# Antibody Fv designs against a Pseudomonadaceae phage-like protein

The target was a phage-like protein from Pseudomonadaceae, possibly a single domain of it.

Target sequence: MTHRQTYTVLIPFPTGGGHWSTVGEELDLLDIEASALRTAGRLELTSVLAAKDTTPAKKATTKKAD

Starting Fv, with VH and VL each numbered sequentially: VH: QVQLVQSGAEVKKPGSSVKVSCKASGGTFIINLISWVRQAPGQGLEWMGWIIIRNGITNYAQKFQGRVIITADESSNTAYMELNSLKSEDTAVYYCAKKGSYRGPSGHIVYGYGLGIWGQGTMVTVSS VL: DIVLTQTPLSLPVSLGDQASISCRSSQSVVNSNGDTLLHWYLQKPGQSPKLLIYKVSNRYSGVPDRFSGSGSGTDFTLKISRVEAEDLGVYFCSQLVPGDRYTFGAGTKLELK

Computed backbone of the complex, before any changes:
Amino acid sequence: MTHRQTYTVLIPFPTGGGHWSTVGEELDLLDIEASALRTAGRLELTSVLAAKDTTPAKKATTKKAD
Amino acid sequence: QVQLVQSGAEVKKPGSSVKVSCKASGGTFIINLISWVRQAPGQGLEWMGWIIIRNGITNYAQKFQGRVIITADESSNTAYMELNSLKSEDTAVYYCAKKGSYRGPSGHIVYGYGLGIWGQGTMVTVSS
Amino acid sequence: DIVLTQTPLSLPVSLGDQASISCRSSQSVVNSNGDTLLHWYLQKPGQSPKLLIYKVSNRYSGVPDRFSGSGSGTDFTLKISRVEAEDLGVYFCSQLVPGDRYTFGAGTKLELK
């Protein structure tokens, strides 16, 4: 079984055929397909970015997020 | 929500340099890609380049390659645009701007907009 | 870089008129996942530009439904069904496909006759 995961583009890169990625684009990739791009900082697992994006309860929380 | 606040207006002589700051505040997102766009009086918009604040990676418009230096200070979440060898045609309002984003249903950040967040602009006047 | 050609550069109208603004790109503005990254901004005098329409036809938050965008290939149109005084200003199309490298049309000034 091959497992694809969702990666978010952080820095634009060529995707072949004259196409480009853009910041914030989500790509479904095998880890082997993403490896070099992730190491170079061009993309990151979307789940990792979501985990880093926390709103501490004391901060209210950002008023809006709440 | 994210806000972009820029440094104040500047008056410069030809041949000198200017450095404009853009502080990003608010919001919950880790990655800030800041674009710099200028507008001469009565003219259109001209993209100069961008920077990723966290890692300092830049991309410059060809027209400004060699004259513009875009930098960042991650600790203060601030981007800077320095334009060297100023000429009278560099008189313009200089904006910083970024894509709008929001938290999706599963908690991840979604980037789906054009430049939805703009600084207030910094007027730079170059005159002898 | 991708050139965007806007027509007309000046569009005099009466309030309540329909307005139509064209933007033509010199090449494709489609990104790797098939999205067409053609956007529209409105800049009122003395203000920063404001995003109006993203990805050809989607209204940004708070944009009235009298604004609509359409187009395909390299030809795109912004329409205002009934111009109001608050709609006056300069409209820009933009794209960012090759590596988030933005280019803008020259602008269309929507002004009263």

All structures and effects on binding described here were predicted by computation, and none was measured in the laboratory.

## The VH loops CDR-H1 and CDR-H2

The first design carried VH Trp50→Val in CDR-H2, and predicted affinity fell. Neither it nor the starting Fv settled into a reliable position on the target, so no lost contact could be identified. Valine removed a broad aromatic surface that may have been useful for packing. The starting Fv remained the running best.

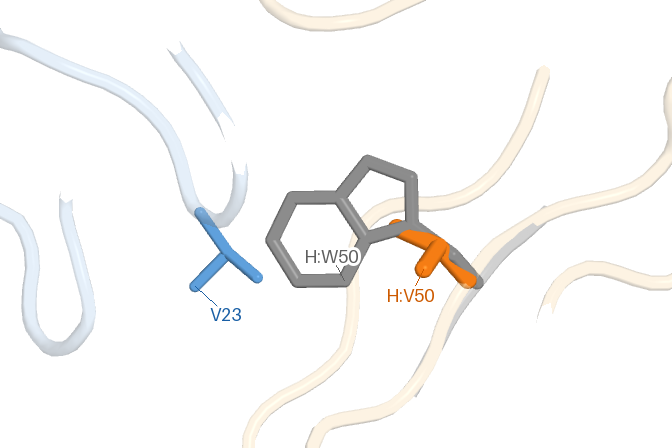
VH Trp50→Val near target Val23, with the old binder laid onto the new pose; in the close-ups the old side chain is gray, the new one orange and target residues blue. These views use one predicted model apiece and draw its polar contacts as dashes; only those that persist from model to model count as bonds in the text.

With VH Asn55→Ile, also in CDR-H2, the modelled interaction was essentially unchanged. A polar amide gave way to a branched hydrocarbon, but the placement of the Fv stayed uncertain, and the replacement was not kept.

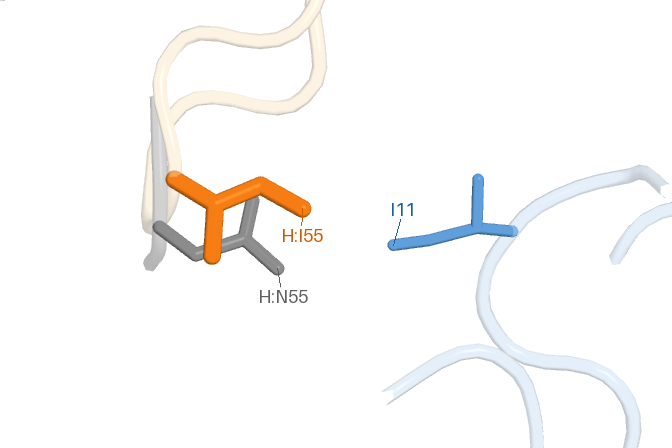
VH Asn55→Ile beside target Ile11.

VH Ile30→Thr in CDR-H1 left predicted affinity about level. Threonine kept the branched shape of isoleucine and added a hydroxyl group, yet no dependable contact could be assigned to either residue. Ile30 stayed.

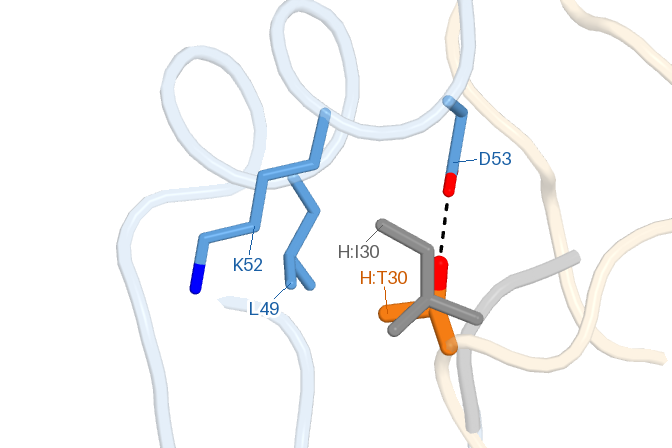
VH Ile30→Thr with target Leu49, Lys52 and Asp53.

The next design paired VH Ile31→Pro in CDR-H1 with VL Gly99→Gln in CDR-L3, and the modelled interaction held steady. Both replacements would be expected to restrict the backbone, since proline is rigid and glycine unusually flexible. No convincing complex emerged, and neither was carried forward.

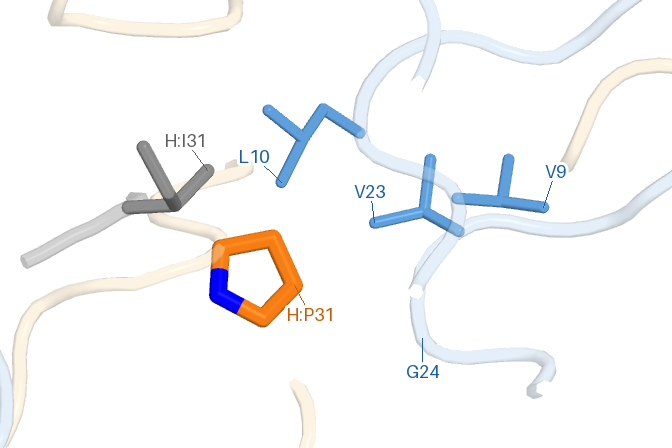
VH Ile31→Pro with target Val9, Leu10, Val23 and Gly24.

VH Ile31→Leu made no appreciable difference to predicted affinity. It only moved the branch point of a hydrophobic side chain, and the binding position remained unresolved.

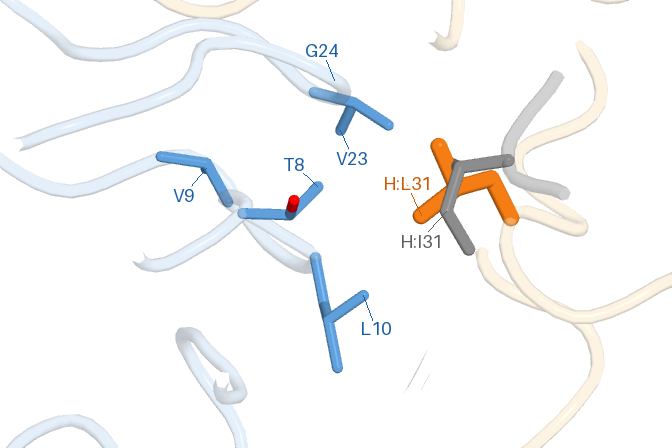
VH Ile31→Leu with target Thr8, Val9, Leu10, Val23 and Gly24.

For VH Ile31→Met, the modelled interaction was again about the same. The longer, more pliable side chain gave no trustworthy pose either. None of the residues tried at this position had distinguished itself from isoleucine, which was retained.

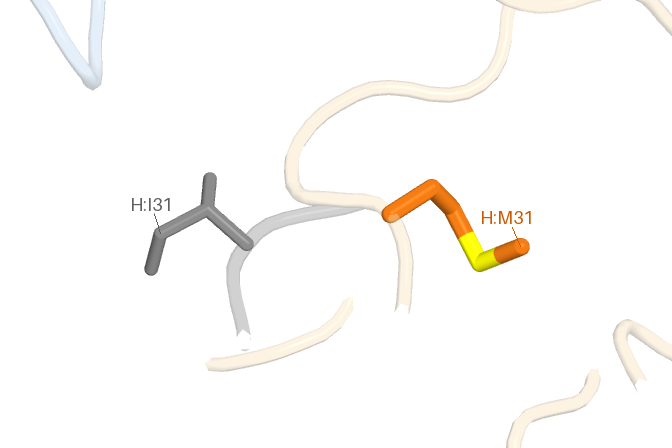
VH Ile31→Met, with the old binder laid onto the new pose and no target residue close enough to be drawn.

## CDR-H3, CDR-H1 and the VL loops

VH Arg103→Tyr / VL Asn31→Phe, in CDR-H3 and CDR-L1, weakened the modelled interaction. Aromatic rings took the place of a positive charge and a small amide. The loss of polar groups may have mattered, but without a credible pose the contacts offered no explanation. The pair was dropped.

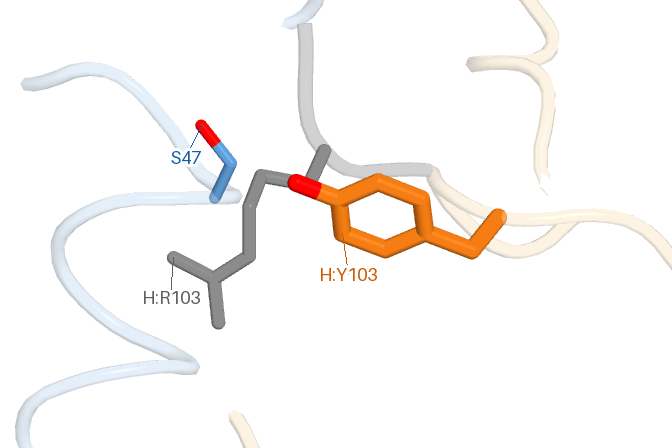
VH Arg103→Tyr near target Ser47, with the old binder laid onto the new pose.

Predicted affinity fell with VH Phe29→Lys / VH Ile30→Gln / VL Gly99→Val. This design made a hydrophobic stretch of CDR-H1 polar and put a branched residue into CDR-L3. Position 29 often points inward and supports CDR-H1, so losing the phenylalanine could have unsettled the loop. The complex was still poorly defined, and the three effects could not be separated.

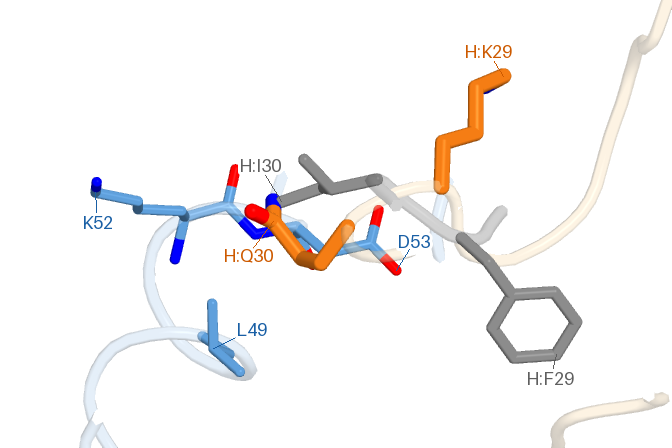
VH Phe29→Lys / VH Ile30→Gln with target Leu49, Lys52 and Asp53.

Under VH Leu33→Tyr / VL Leu96→Asn / VL Val97→Tyr, the modelled interaction got weaker. Aliphatic residues in CDR-H1 and CDR-L3 became bulkier or more polar, and the Fv again lacked a reliable placement. No single replacement could be blamed, and none was kept.

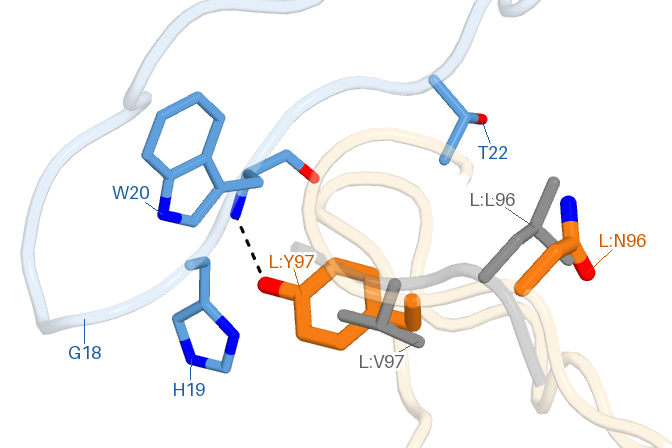
VL Leu96→Asn / VL Val97→Tyr with target Gly18, His19, Trp20 and Thr22.

VH Phe29→Leu / VH Leu33→His / VH Lys99→Arg lowered predicted affinity. The design shrank one CDR-H1 side chain, made another polar, and enlarged the charged group at the base of CDR-H3. There were no firm contacts to account for the result, and the starting Fv was still the running best.

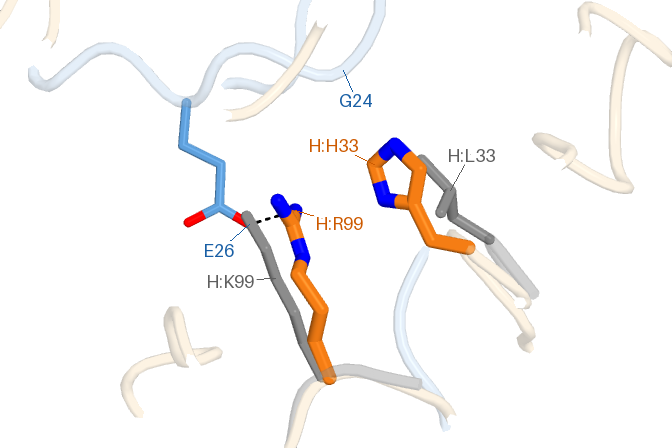
VH Leu33→His / VH Lys99→Arg near target Gly24 and Glu26, with the old binder laid onto the new pose.

## CDR-L3 and the neighboring VH loops

With VL Pro98→Met in CDR-L3, predicted affinity rose sharply. The proline version had no dependable pose, whereas this design took up a defined position in which Met98 grazed target Gly18 and Trp20. Methionine is a pliable hydrophobic partner for an aromatic ring, but so light a contact hardly explained so large a gain. Removing proline may also have freed CDR-L3 to adopt a shape that suited the target. This design became the running best.

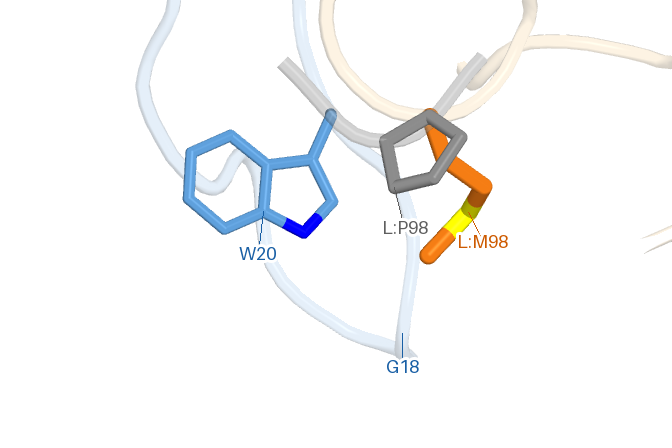
VL Pro98→Met with target Gly18 and Trp20.

VH Ile57→Glu / VH Gly112→Leu / VH Tyr113→Leu made the modelled interaction stronger. In CDR-H2, Ile57 had rested against target Ile11, while Glu57 formed a salt bridge with target Arg42, trading hydrophobic contact for a pairing of opposite charges. In CDR-H3, position 112 had no consistent target contact before or after. Tyr113 had none either, but Leu113 lay against target Gly24, where the absence of a side chain allows a close approach.

Elsewhere, VL Asn33 gained packing against target Leu27, and VL Leu37 against target Thr22. The salt bridge and the closer fit were both plausible contributors, though neither was isolated. All three replacements entered the running best.

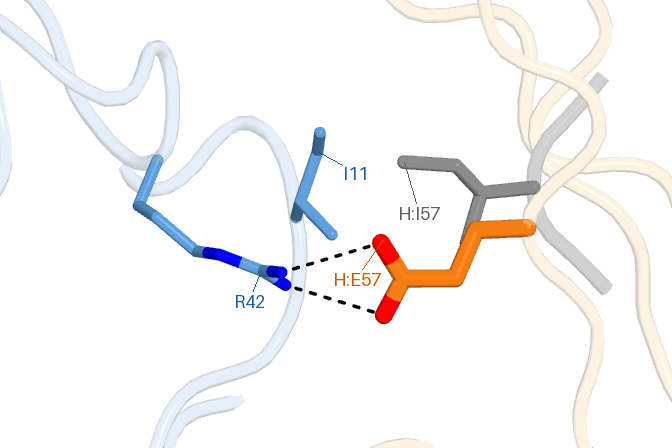
VH Ile57→Glu with target Ile11 and Arg42.

The modelled interaction weakened with VL Gly99→Asp in CDR-L3. Glycine had lightly brushed target Pro12, Trp20, Ser21 and Thr22, while aspartate pressed against Trp20 alone. New contacts appeared from VH His108 to target Ala50 and from VH Leu113 to target Thr22, and VL Asn31 hydrogen-bonded to that same threonine. However, VH Arg103 lost its hydrogen bond to the backbone of target Asp53, VH Tyr111 left target Thr8, and VL Met98 left target His19.

These scattered changes suggested that the whole Fv had shifted. A carboxylate beside a tryptophan, with no positive partner, may have fitted poorly, or the loop may have needed glycine's flexibility. Gly99 was retained.

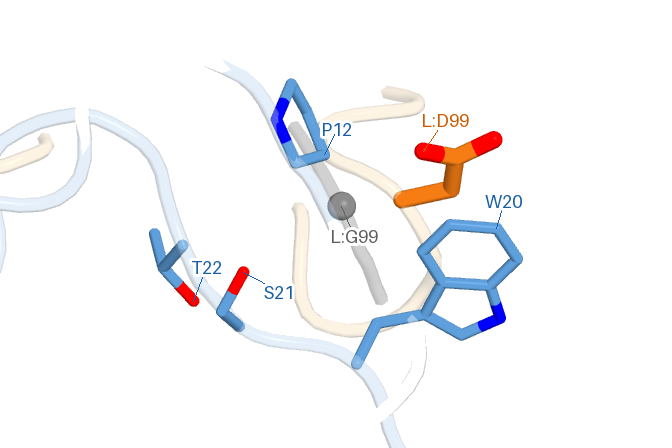
VL Gly99→Asp with target Pro12, Trp20, Ser21 and Thr22.

## CDR-H3 with CDR-L1 and CDR-L3

VH Ile109→Pro / VL Asp35→Asn raised predicted affinity. In CDR-L1, Asp35 had made no lasting target contact, but Asn35 hydrogen-bonded to target Glu25. This made chemical sense, because aspartate would repel a glutamate, whereas the similarly sized amide can donate a hydrogen bond to it. In CDR-H3, Ile109 had packed against target Ala50 and Asp53, while Pro109 only skimmed target Glu26 and Asp53.

VH Leu33 now met target Pro12, VH His108 met target Ala50, and VH Lys99 hydrogen-bonded to target Thr22. In exchange, VH Thr28 lost its packing on target Asp53, and VH Arg103 gave up both its packing on target Ala57 and its hydrogen bond to the backbone of target Thr55. Proline may have helped by stiffening the loop, but its share could not be separated from that of Asn35. Both joined the running best.

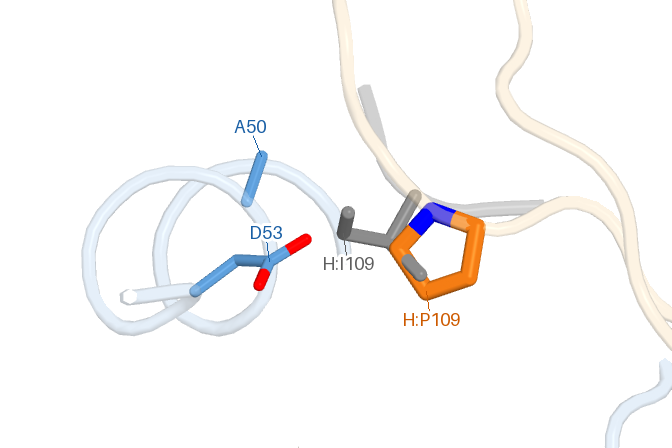
VH Ile109→Pro with target Ala50 and Asp53.

VH Leu113→Tyr / VL Met98→Pro restored two starting residues, and predicted affinity fell steeply. Leu113 had lain across target Thr22, Gly24 and Glu25, whereas tyrosine reached only Thr22. Pro98 still packed against target Trp20, as methionine had. Farther away, VH Ile30 lost contact with target Lys52, VH Leu33 lost target Val23, and VL Ser32 lost its hydrogen bond to target Thr15.

The flat, bulky tyrosine may have fitted this surface less well than leucine. The persistence of the Trp20 contact was also consistent with position 98 acting through loop shape, although the paired replacements left the cause uncertain. Neither was kept.

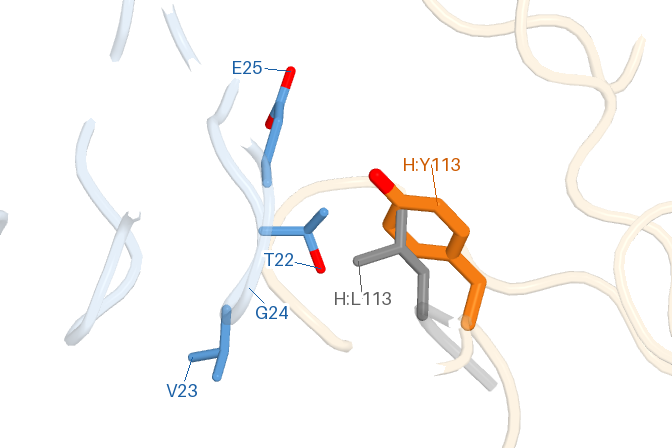
VH Leu113→Tyr with target Thr22, Val23, Gly24 and Glu25.

## The assembled interface

The best design overall carried VH Ile57→Glu / VH Ile109→Pro / VH Gly112→Leu / VH Tyr113→Leu / VL Asp35→Asn / VL Pro98→Met. Its predicted affinity was far above that of the starting Fv, and its interface was modelled with moderate confidence.

Final Fv: VH: QVQLVQSGAEVKKPGSSVKVSCKASGGTFIINLISWVRQAPGQGLEWMGWIIIRNGETNYAQKFQGRVIITADESSNTAYMELNSLKSEDTAVYYCAKKGSYRGPSGHPVYLLGLGIWGQGTMVTVSS VL: DIVLTQTPLSLPVSLGDQASISCRSSQSVVNSNGNTLLHWYLQKPGQSPKLLIYKVSNRYSGVPDRFSGSGSGTDFTLKISRVEAEDLGVYFCSQLVMGDRYTFGAGTKLELK

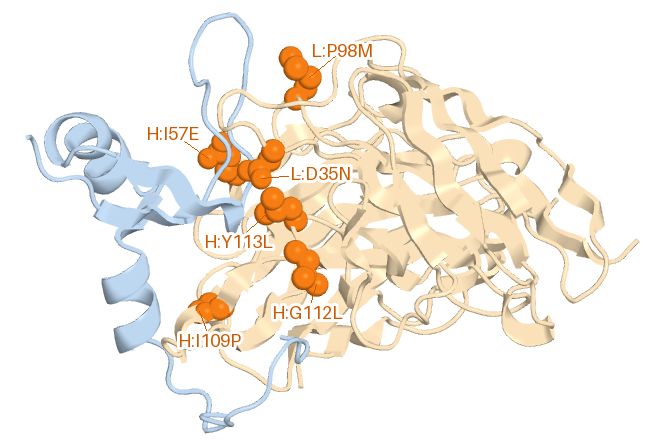
The whole final complex, with the target in pale blue, the binder in pale orange and side chains that differ from the start as orange spheres.

The predictions favored a binder that covered the target from Trp20 to Glu26 with a mix of packing and hydrogen bonds. Methionine at VL 98, against target Trp20, had the clearest support as the only replacement to help on its own. VH Leu113, VH Tyr111 and VL Leu37 supplied hydrophobic cover around target Thr22 and Gly24. VH Lys99 and VL Asp100 hydrogen-bonded to target Thr22 and the backbone of Val23. The acidic edge was met by hydrogen-bond donors, with VL Asn31, Asn33 and Asn35 at target Glu25 and VH His108 at target Glu26.

Around this center, the modelled interface used hydrophobic side chains at VH 31, 33, 50 and 52 against target Leu10, Ile11 and Pro12, and VH Ile30 against target Leu49 and Lys52. Opposite charges paired VH Glu57 with target Arg42 and VH Arg103 with target Asp53. Many of these roles rested on the modelled contacts alone.

The predictions disfavored proline at VL 98, aspartate in place of VL Gly99, and valine in place of VH Trp50. More tentatively, because these were only changed in combination, they argued against tyrosine at VH 113 and against an acidic residue at VL 35 facing target Glu25.